Biochemist: How does an antibody grip a surface made largely of small residues, prolines and exposed backbone, with only scattered charges? That is the problem at this site on a cupin domain-containing protein from Actinomycetes.

Target: MTQHVPLADTRAVATPAATMRTYAAPSTAPGLPLAVWRTELPAGSAGPLHRIDVDHVVVVVQGTLVAEVDGVRSELPAGDGIVLPAGRPRRLAAGPGADVVTLTSALPGSQAQVGDGDPVAVPWAS

Starting antibody Fv: VH: QVQLVQSGAEVKKPGASVKVSCKASGYTSEDDPMHWVRQAPGQGLEWIGYINPYNGYAYYNQKFKNRVTMTRDTSTSTAYMELSRLRSEDTAVYYCARSKYYPFQPGRVEYIWGQGTTLTVSS VL: DIQMTQSPSSLSASVGDRVTITCKASQSLLKGGVIFLNWYQQKPGKAPKLLIYAASNLASGVPSRFSGSGSGTDFTLTISPVQAEDFATYYCQQTLQRPFTFGAGTKLELK

Modelled complex:
Amino acid sequence: MTQHVPLADTRAVATPAATMRTYAAPSTAPGLPLAVWRTELPAGSAGPLHRIDVDHVVVVVQGTLVAEVDGVRSELPAGDGIVLPAGRPRRLAAGPGADVVTLTSALPGSQAQVGDGDPVAVPWAS
Amino acid sequence: QVQLVQSGAEVKKPGASVKVSCKASGYTSEDDPMHWVRQAPGQGLEWIGYINPYNGYAYYNQKFKNRVTMTRDTSTSTAYMELSRLRSEDTAVYYCARSKYYPFQPGRVEYIWGQGTTLTVSS
Amino acid sequence: DIQMTQSPSSLSASVGDRVTITCKASQSLLKGGVIFLNWYQQKPGKAPKLLIYAASNLASGVPSRFSGSGSGTDFTLTISPVQAEDFATYYCQQTLQRPFTFGAGTKLELK
Repeated sequence: MTQHVPLADTRAVATPAATMRTYAAPSTAPGLPLAVWRTELPAGSAGPLHRIDVDHVVVVVQGTLVAEVDGVRSELPAGDGIVLPAGRPRRLAAGPGADVVTLTSALPGSQAQVGDGDPVAVPWAS
Repeated sequence: QVQLVQSGAEVKKPGASVKVSCKASGYTSEDDPMHWVRQAPGQGLEWIGYINPYNGYAYYNQKFKNRVTMTRDTSTSTAYMELSRLRSEDTAVYYCARSKYYPFQPGRVEYIWGQGTTLTVSS
Repeated sequence: DIQMTQSPSSLSASVGDRVTITCKASQSLLKGGVIFLNWYQQKPGKAPKLLIYAASNLASGVPSRFSGSGSGTDFTLTISPVQAEDFATYYCQQTLQRPFTFGAGTKLELK
């Protein structure tokens, strides 16, 4: 079924580092085998070091994304994408010069783990 | 348990600079910004800025007009705040504070505060 | 900058009383389903202590006699019943927009 999801109507979840806006997830599109969300990172902000139990594909829409995967650092300008493999430690950050906007897709219902903590559902992908 | 231990009290003359340290013990995390907050005698709390320990990015309250610099040393788990061109109005207790961050539980946060560093600026 | 107006500046209460402290932001603090408003308690000579995060959630180890509520721009901290250890100064802080400003504080004194 076709569903128009205006940006202004997206379900938003904020953390200290970022705002995530969901276009599709189990809660909004039951049975769809895909979750898709937008992430907004203020200039200079950095998310946590974490693992996810599914692959993420991230496309940079605005700014320069700094991605660290297994300690390997990449800088991605707008237009670039990166595949973040399941289970590998990663951190996403914005460079100091501008806010970063990304789009991320993944299998739905994913869980995240920070350090040795218990896995928890990813709120913007649930 | 994480504790933040700050450097000792300072007495300075107007025009000087001060550098306050804030060392994390118990564990080290690059995930959570270190904030600096001051409180003048008998006054309320004033946010100075923060530094992100992961990348060293700092954001300063414009009130301080480039008089403040925040740095960190990840190898020693220590954050620093330097305030230059001191004035008598800078007499205050300076606190470091770190949010204990729960990135996948939206809105959840805890703060851990240092014990405070007293700065007296007088001629 | 977001201004935080806190009232009253001081109040007196007896043990067992119900007290309410208010905080008003110059713009809404709601973003992404989260209200970016914290409450702190500070005793003389001590660092502040987080009581309430996201307007209404008790921080770890905070007694249930503390409660927070609010919508958009208007927030309250309620202490009921007041205990002897609650005589302190209370601050609100917004964390939506840098600089992360505090209210001026409310001193709760023993009557």

Structural biologist: Structures and binding effects alike are computed, and none has been tested experimentally. Numbering is sequential along each chain, and residues without a heavy-chain or light-chain label are the target's. Each round is compared with the baseline, the best design so far.

Biochemist: What about heavy-chain P103A with light-chain F36Y? The proline rests on target P48, the phenylalanine on A14.

Structural biologist: Predicted binding is stronger, and both edits enter the baseline. Both contacts survive, while the tyrosine adds a hydrogen bond to the A14 backbone and light-chain G32 adds one to A12. Backbone pairing may explain the gain, though neither edit is isolated.

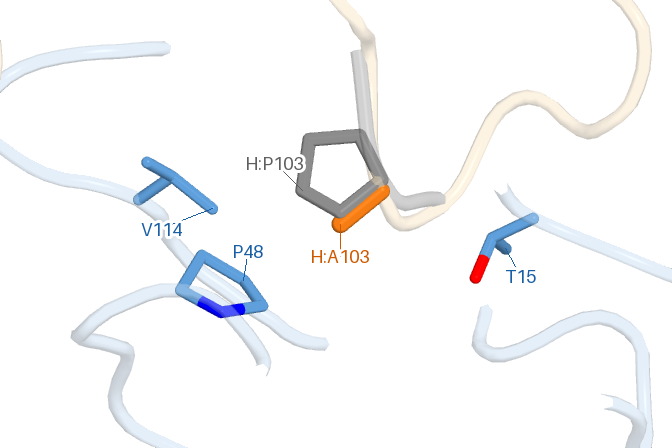
Heavy-chain P103A, with the old side chain gray, the new one orange and target T15, P48 and V114 blue. The close-ups each come from a single predicted structure, whose polar contacts are dashed; a bond that most other predictions lack is treated as absent in the text.

Biochemist: And heavy-chain E30Y and Y57L? The glutamate grazes R91; the tyrosine lies against A43 and G44, hydrogen-bonding to the A43 backbone.

Structural biologist: The pair ranks far worse. The new tyrosine finds no steady partner, and leucine touches G44 and P96 but cannot supply the hydrogen bond. Either could be responsible.

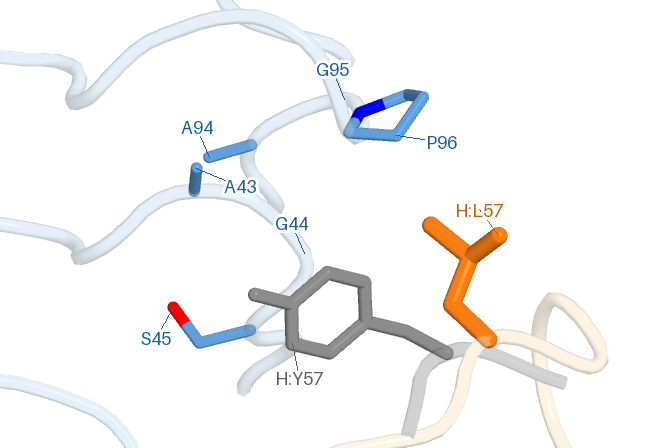
Heavy-chain Y57L near target A43, G44 and P96.

Biochemist: Heavy-chain D31 touches P48 and forms a salt bridge with R91. What does D31I do?

Structural biologist: It is predicted to bind far more weakly. Isoleucine contacts G47 and P48, but nonpolar contact apparently cannot replace the charge pair.

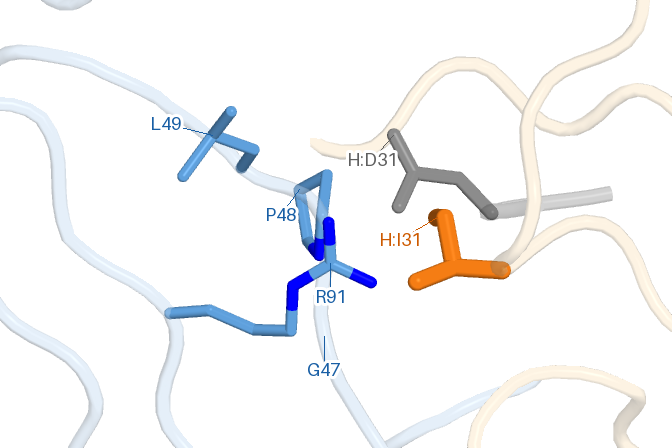
Heavy-chain D31I beside target G47, P48, L49 and R91.

Biochemist: How about heavy-chain E30D and A103P, at the edge of R91 and against P48 respectively?

Structural biologist: Predicted binding is about the same, so the baseline stays. Aspartate still only brushes R91, and proline reaches V114 as well as P48, without evident benefit.

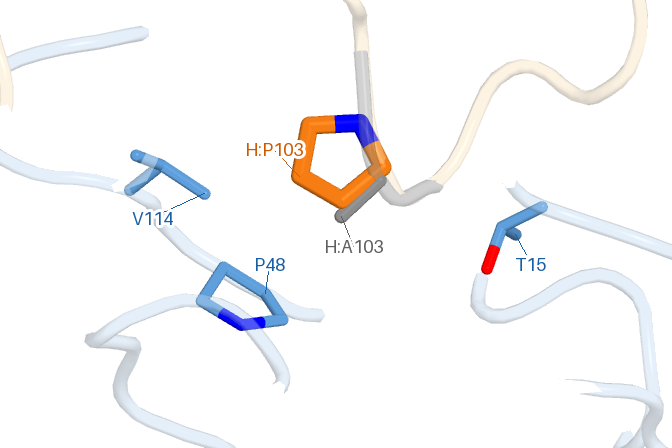
Heavy-chain A103P with target T15, P48 and V114.

Biochemist: Take heavy-chain D31R with light-chain Y36T. The aspartate pairs with R91, and the tyrosine bonds to A14.

Structural biologist: That ranks far worse, and no reliable bound arrangement emerges. Arginine might repel R91, and threonine is probably too short to reach A14.

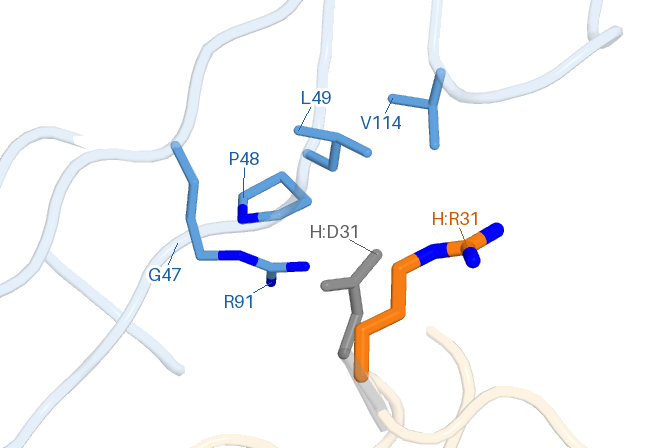
Heavy-chain D31R, laid onto the earlier design's pose, near target P48 and R91.

Biochemist: What of heavy-chain E30W and P106L? The glutamate skims R91, while the proline sits against V13 and P123.

Structural biologist: Together they are predicted to destabilize the complex greatly. Tryptophan makes no lasting contact, leucine keeps the proline's partners, and heavy-chain D31 loses P48. Bulk may disturb CDR-H1, or CDR-H3 may need proline's rigidity.

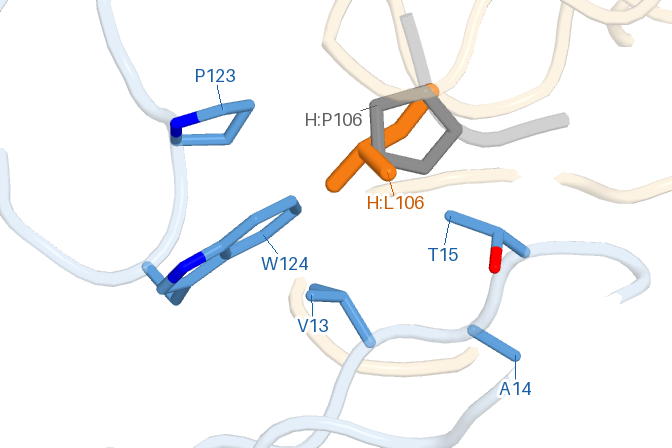
Heavy-chain P106L beside target V13 and P123.

Biochemist: And heavy-chain E30D alone, on the fringe of R91?

Structural biologist: It is predicted to be harmless, but is not adopted. The shorter acid makes the same marginal contact. This suggests that heavy-chain A103P, its earlier companion, is also roughly neutral.

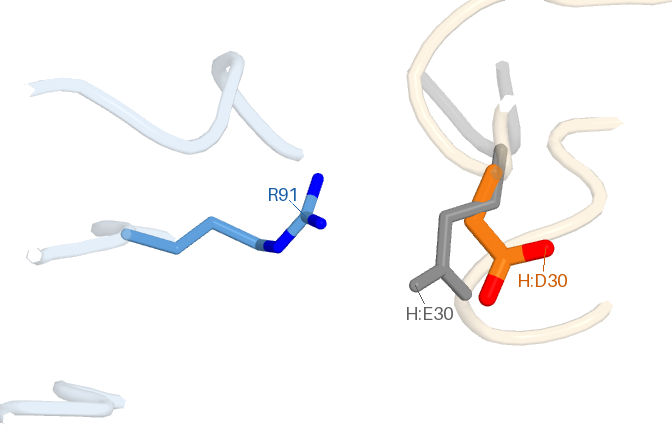
Heavy-chain E30D near target R91.

Biochemist: Consider heavy-chain P33Y with light-chain R98Y. The proline has no steady contact, and the arginine just grazes P42.

Structural biologist: This design is predicted to bind more tightly and becomes the baseline. Heavy-chain Y33 hydrogen-bonds to the A46 backbone, while light-chain Y98 brushes P16. The longer reach to backbone plausibly helps, as might removing a positive charge.

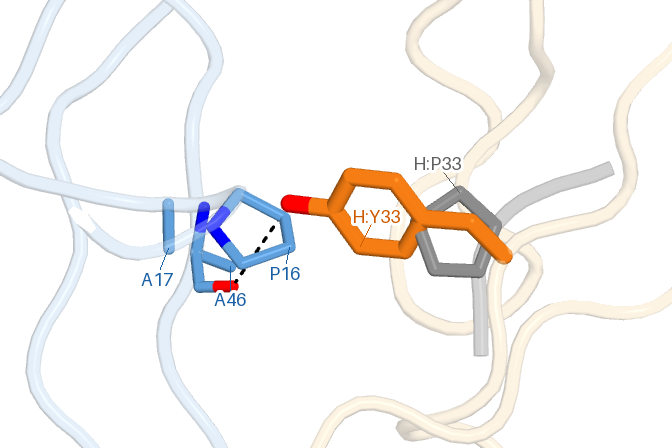
Heavy-chain P33Y with target P16, A17 and A46.

Biochemist: What happens with heavy-chain Y101D and A103P? The tyrosine touches P16 and P48, the alanine P48.

Structural biologist: The ranking hardly moves, and neither is kept. Aspartate retains only P16, while proline contacts P48 and V114. The aromatic ring seems dispensable, at least in this pairing.

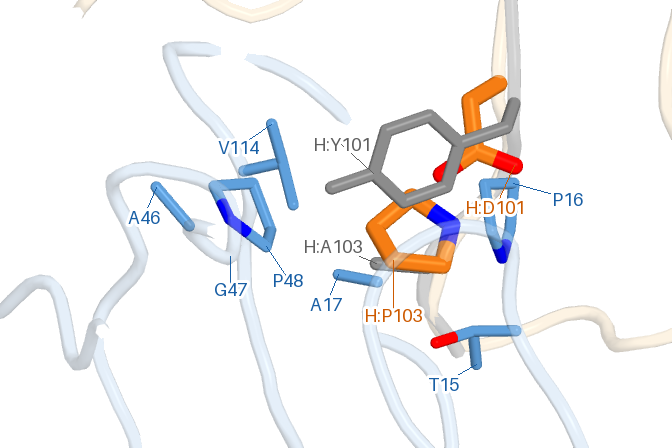
Heavy-chain Y101D and A103P near target P16, P48 and V114.

Biochemist: And heavy-chain Y33R with light-chain K31Y? The tyrosine bonds to A46; the lysine rests on A12, near the like-charged R21.

Structural biologist: Predicted binding is far weaker, with no trustworthy placement to read contacts from. Losing the A46 bond or crowding A12 could outweigh any relief from repulsion.

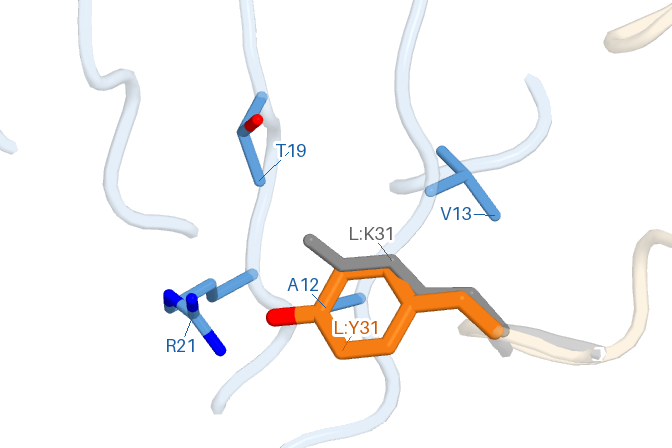
Light-chain K31Y, laid onto the earlier design's pose, near target A12 and R21.

Biochemist: How do heavy-chain S99H and light-chain Y36F fare? The serine has no stable partner, and the tyrosine bonds to the A14 backbone.

Structural biologist: They rank worse. Histidine reaches P16, and phenylalanine still touches A14 but lacks the hydroxyl. Heavy-chain Y33 also loses its A46 bond. Those losses seemingly outweigh a new backbone bond between light-chain G32 and A14.

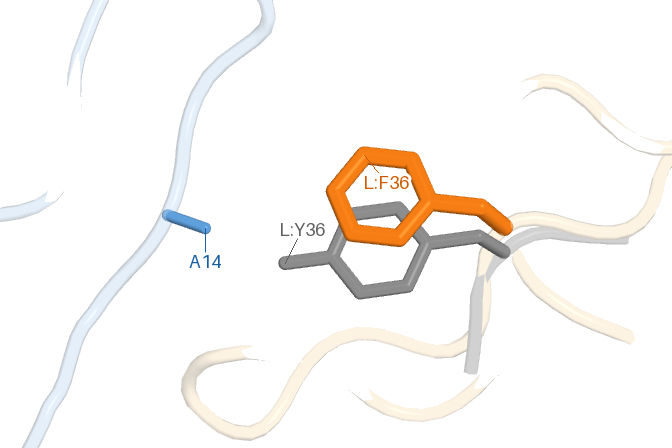
Light-chain Y36F beside target A14, with the old binder laid onto the new pose.

Biochemist: Light-chain L96 only skims A14. What about L96V?

Structural biologist: It is predicted to be harmful. The shorter valine has no steady contact, while light-chain K31 gains one with A14. These small shifts don't explain the result.

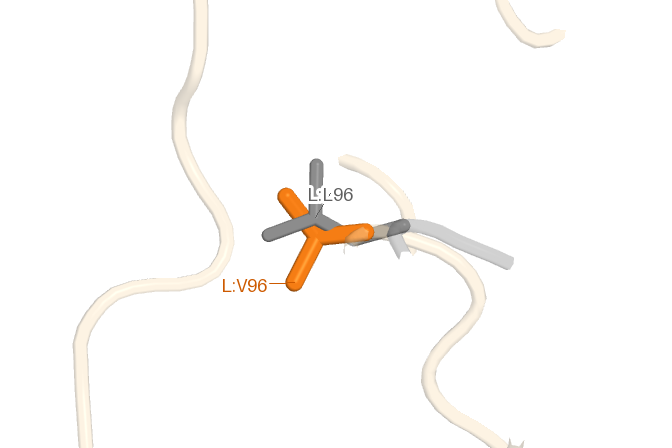
Light-chain L96V, with no target residue close enough to draw.

Biochemist: How about heavy-chain Y33P and A103P? The tyrosine bonds to the A46 backbone, and the alanine touches P48.

Structural biologist: That design is predicted to bind more weakly. Heavy-chain P33 makes no steady contact, while heavy-chain P103 touches P48 and V114. Since the latter looks neutral elsewhere, the lost tyrosine is the likely cause.

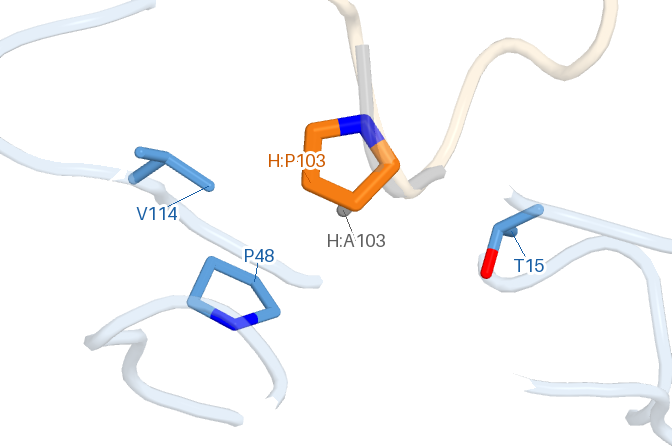
Heavy-chain A103P beside target T15, P48 and V114.

Biochemist: And heavy-chain S99L, where the serine has no lasting contact with the target?

Structural biologist: It is predicted to stabilize the complex, and joins the baseline. Leucine settles against P16, and covering that nonpolar ring probably more than compensates for heavy-chain F104 losing contact with I52. Histidine also reaches P16 in its round, but is more polar and comes with a second edit.

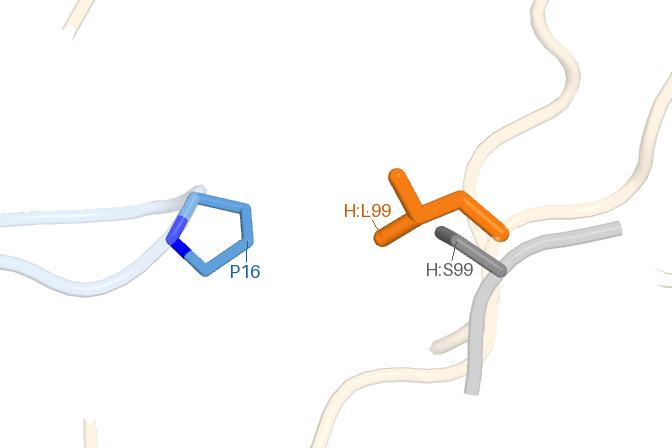
Heavy-chain S99L beside target P16.

Biochemist: Heavy-chain N52 lightly touches G44, S45 and A46. What does N52D do?

Structural biologist: Predicted binding is much weaker. Aspartate grazes only A46. It lacks asparagine's hydrogen-bond donor and may leave an unpaired charge near backbone carbonyls.

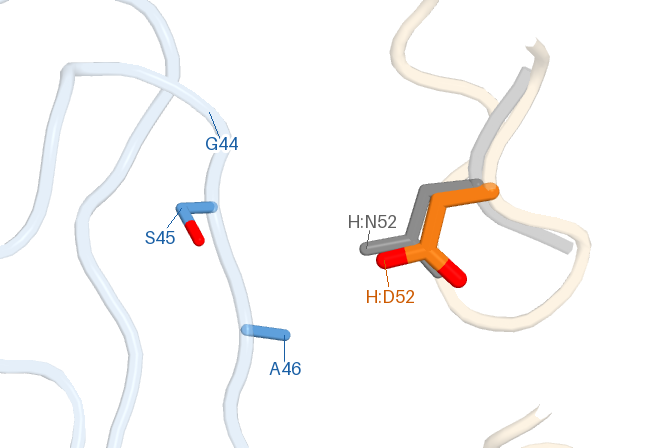
Heavy-chain N52D near target G44, S45 and A46.

Biochemist: And heavy-chain Y101R, where tyrosine now lies against T15 and P16?

Structural biologist: It ranks far worse, with no dependable binding geometry. Given the earlier tolerance of aspartate, arginine's length or positive charge is a likelier cause than the missing ring.

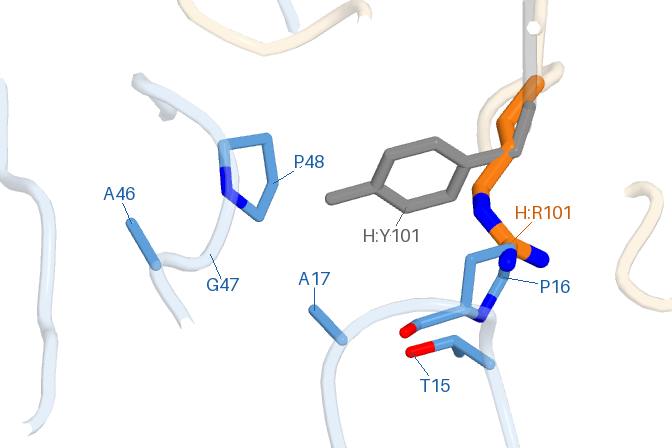
Heavy-chain Y101R, laid onto the earlier design's pose, near target T15, P16 and P48.

Biochemist: Which design comes out best?

Structural biologist: The one with heavy-chain P33Y, S99L and P103A and light-chain F36Y and R98Y, which ranks far better than the start.

Its sequences: VH: QVQLVQSGAEVKKPGASVKVSCKASGYTSEDDYMHWVRQAPGQGLEWIGYINPYNGYAYYNQKFKNRVTMTRDTSTSTAYMELSRLRSEDTAVYYCARLKYYAFQPGRVEYIWGQGTTLTVSS VL: DIQMTQSPSSLSASVGDRVTITCKASQSLLKGGVIYLNWYQQKPGKAPKLLIYAASNLASGVPSRFSGSGSGTDFTLTISPVQAEDFATYYCQQTLQYPFTFGAGTKLELK

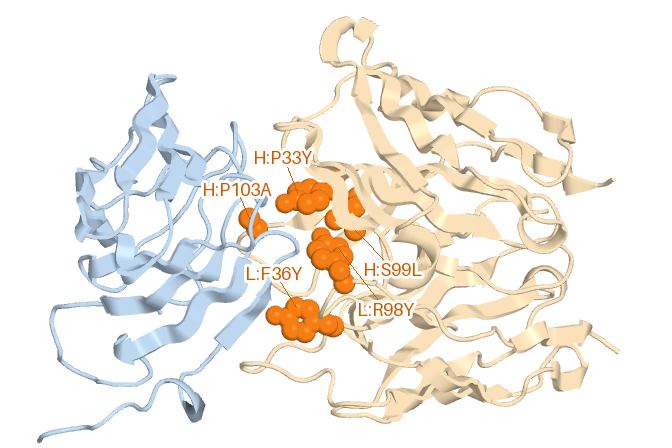
The whole final complex, with the target pale blue, the binder pale orange and side chains that differ from the start as orange spheres.

Biochemist: What does this target want from a binder?

Structural biologist: The predictions favor an acid at heavy-chain 31 facing R91, tyrosines at heavy-chain 33 and light-chain 36 and 98 bonding to the backbone of A46, A14 and P16, and leucine at heavy-chain 99 covering P16. Heavy-chain F104 nestles among H50, V114, V122 and W124, and heavy-chain Y54 bonds to E68, though neither is varied.

They also favor keeping heavy-chain N52 and light-chain L96 and, less certainly, heavy-chain Y57 and P106. Heavy-chain 103 accepts alanine or proline. They disfavor arginine at heavy-chain 101 and, judging only from paired edits, arginine at heavy-chain 31 or 33 and large aromatics at heavy-chain 30.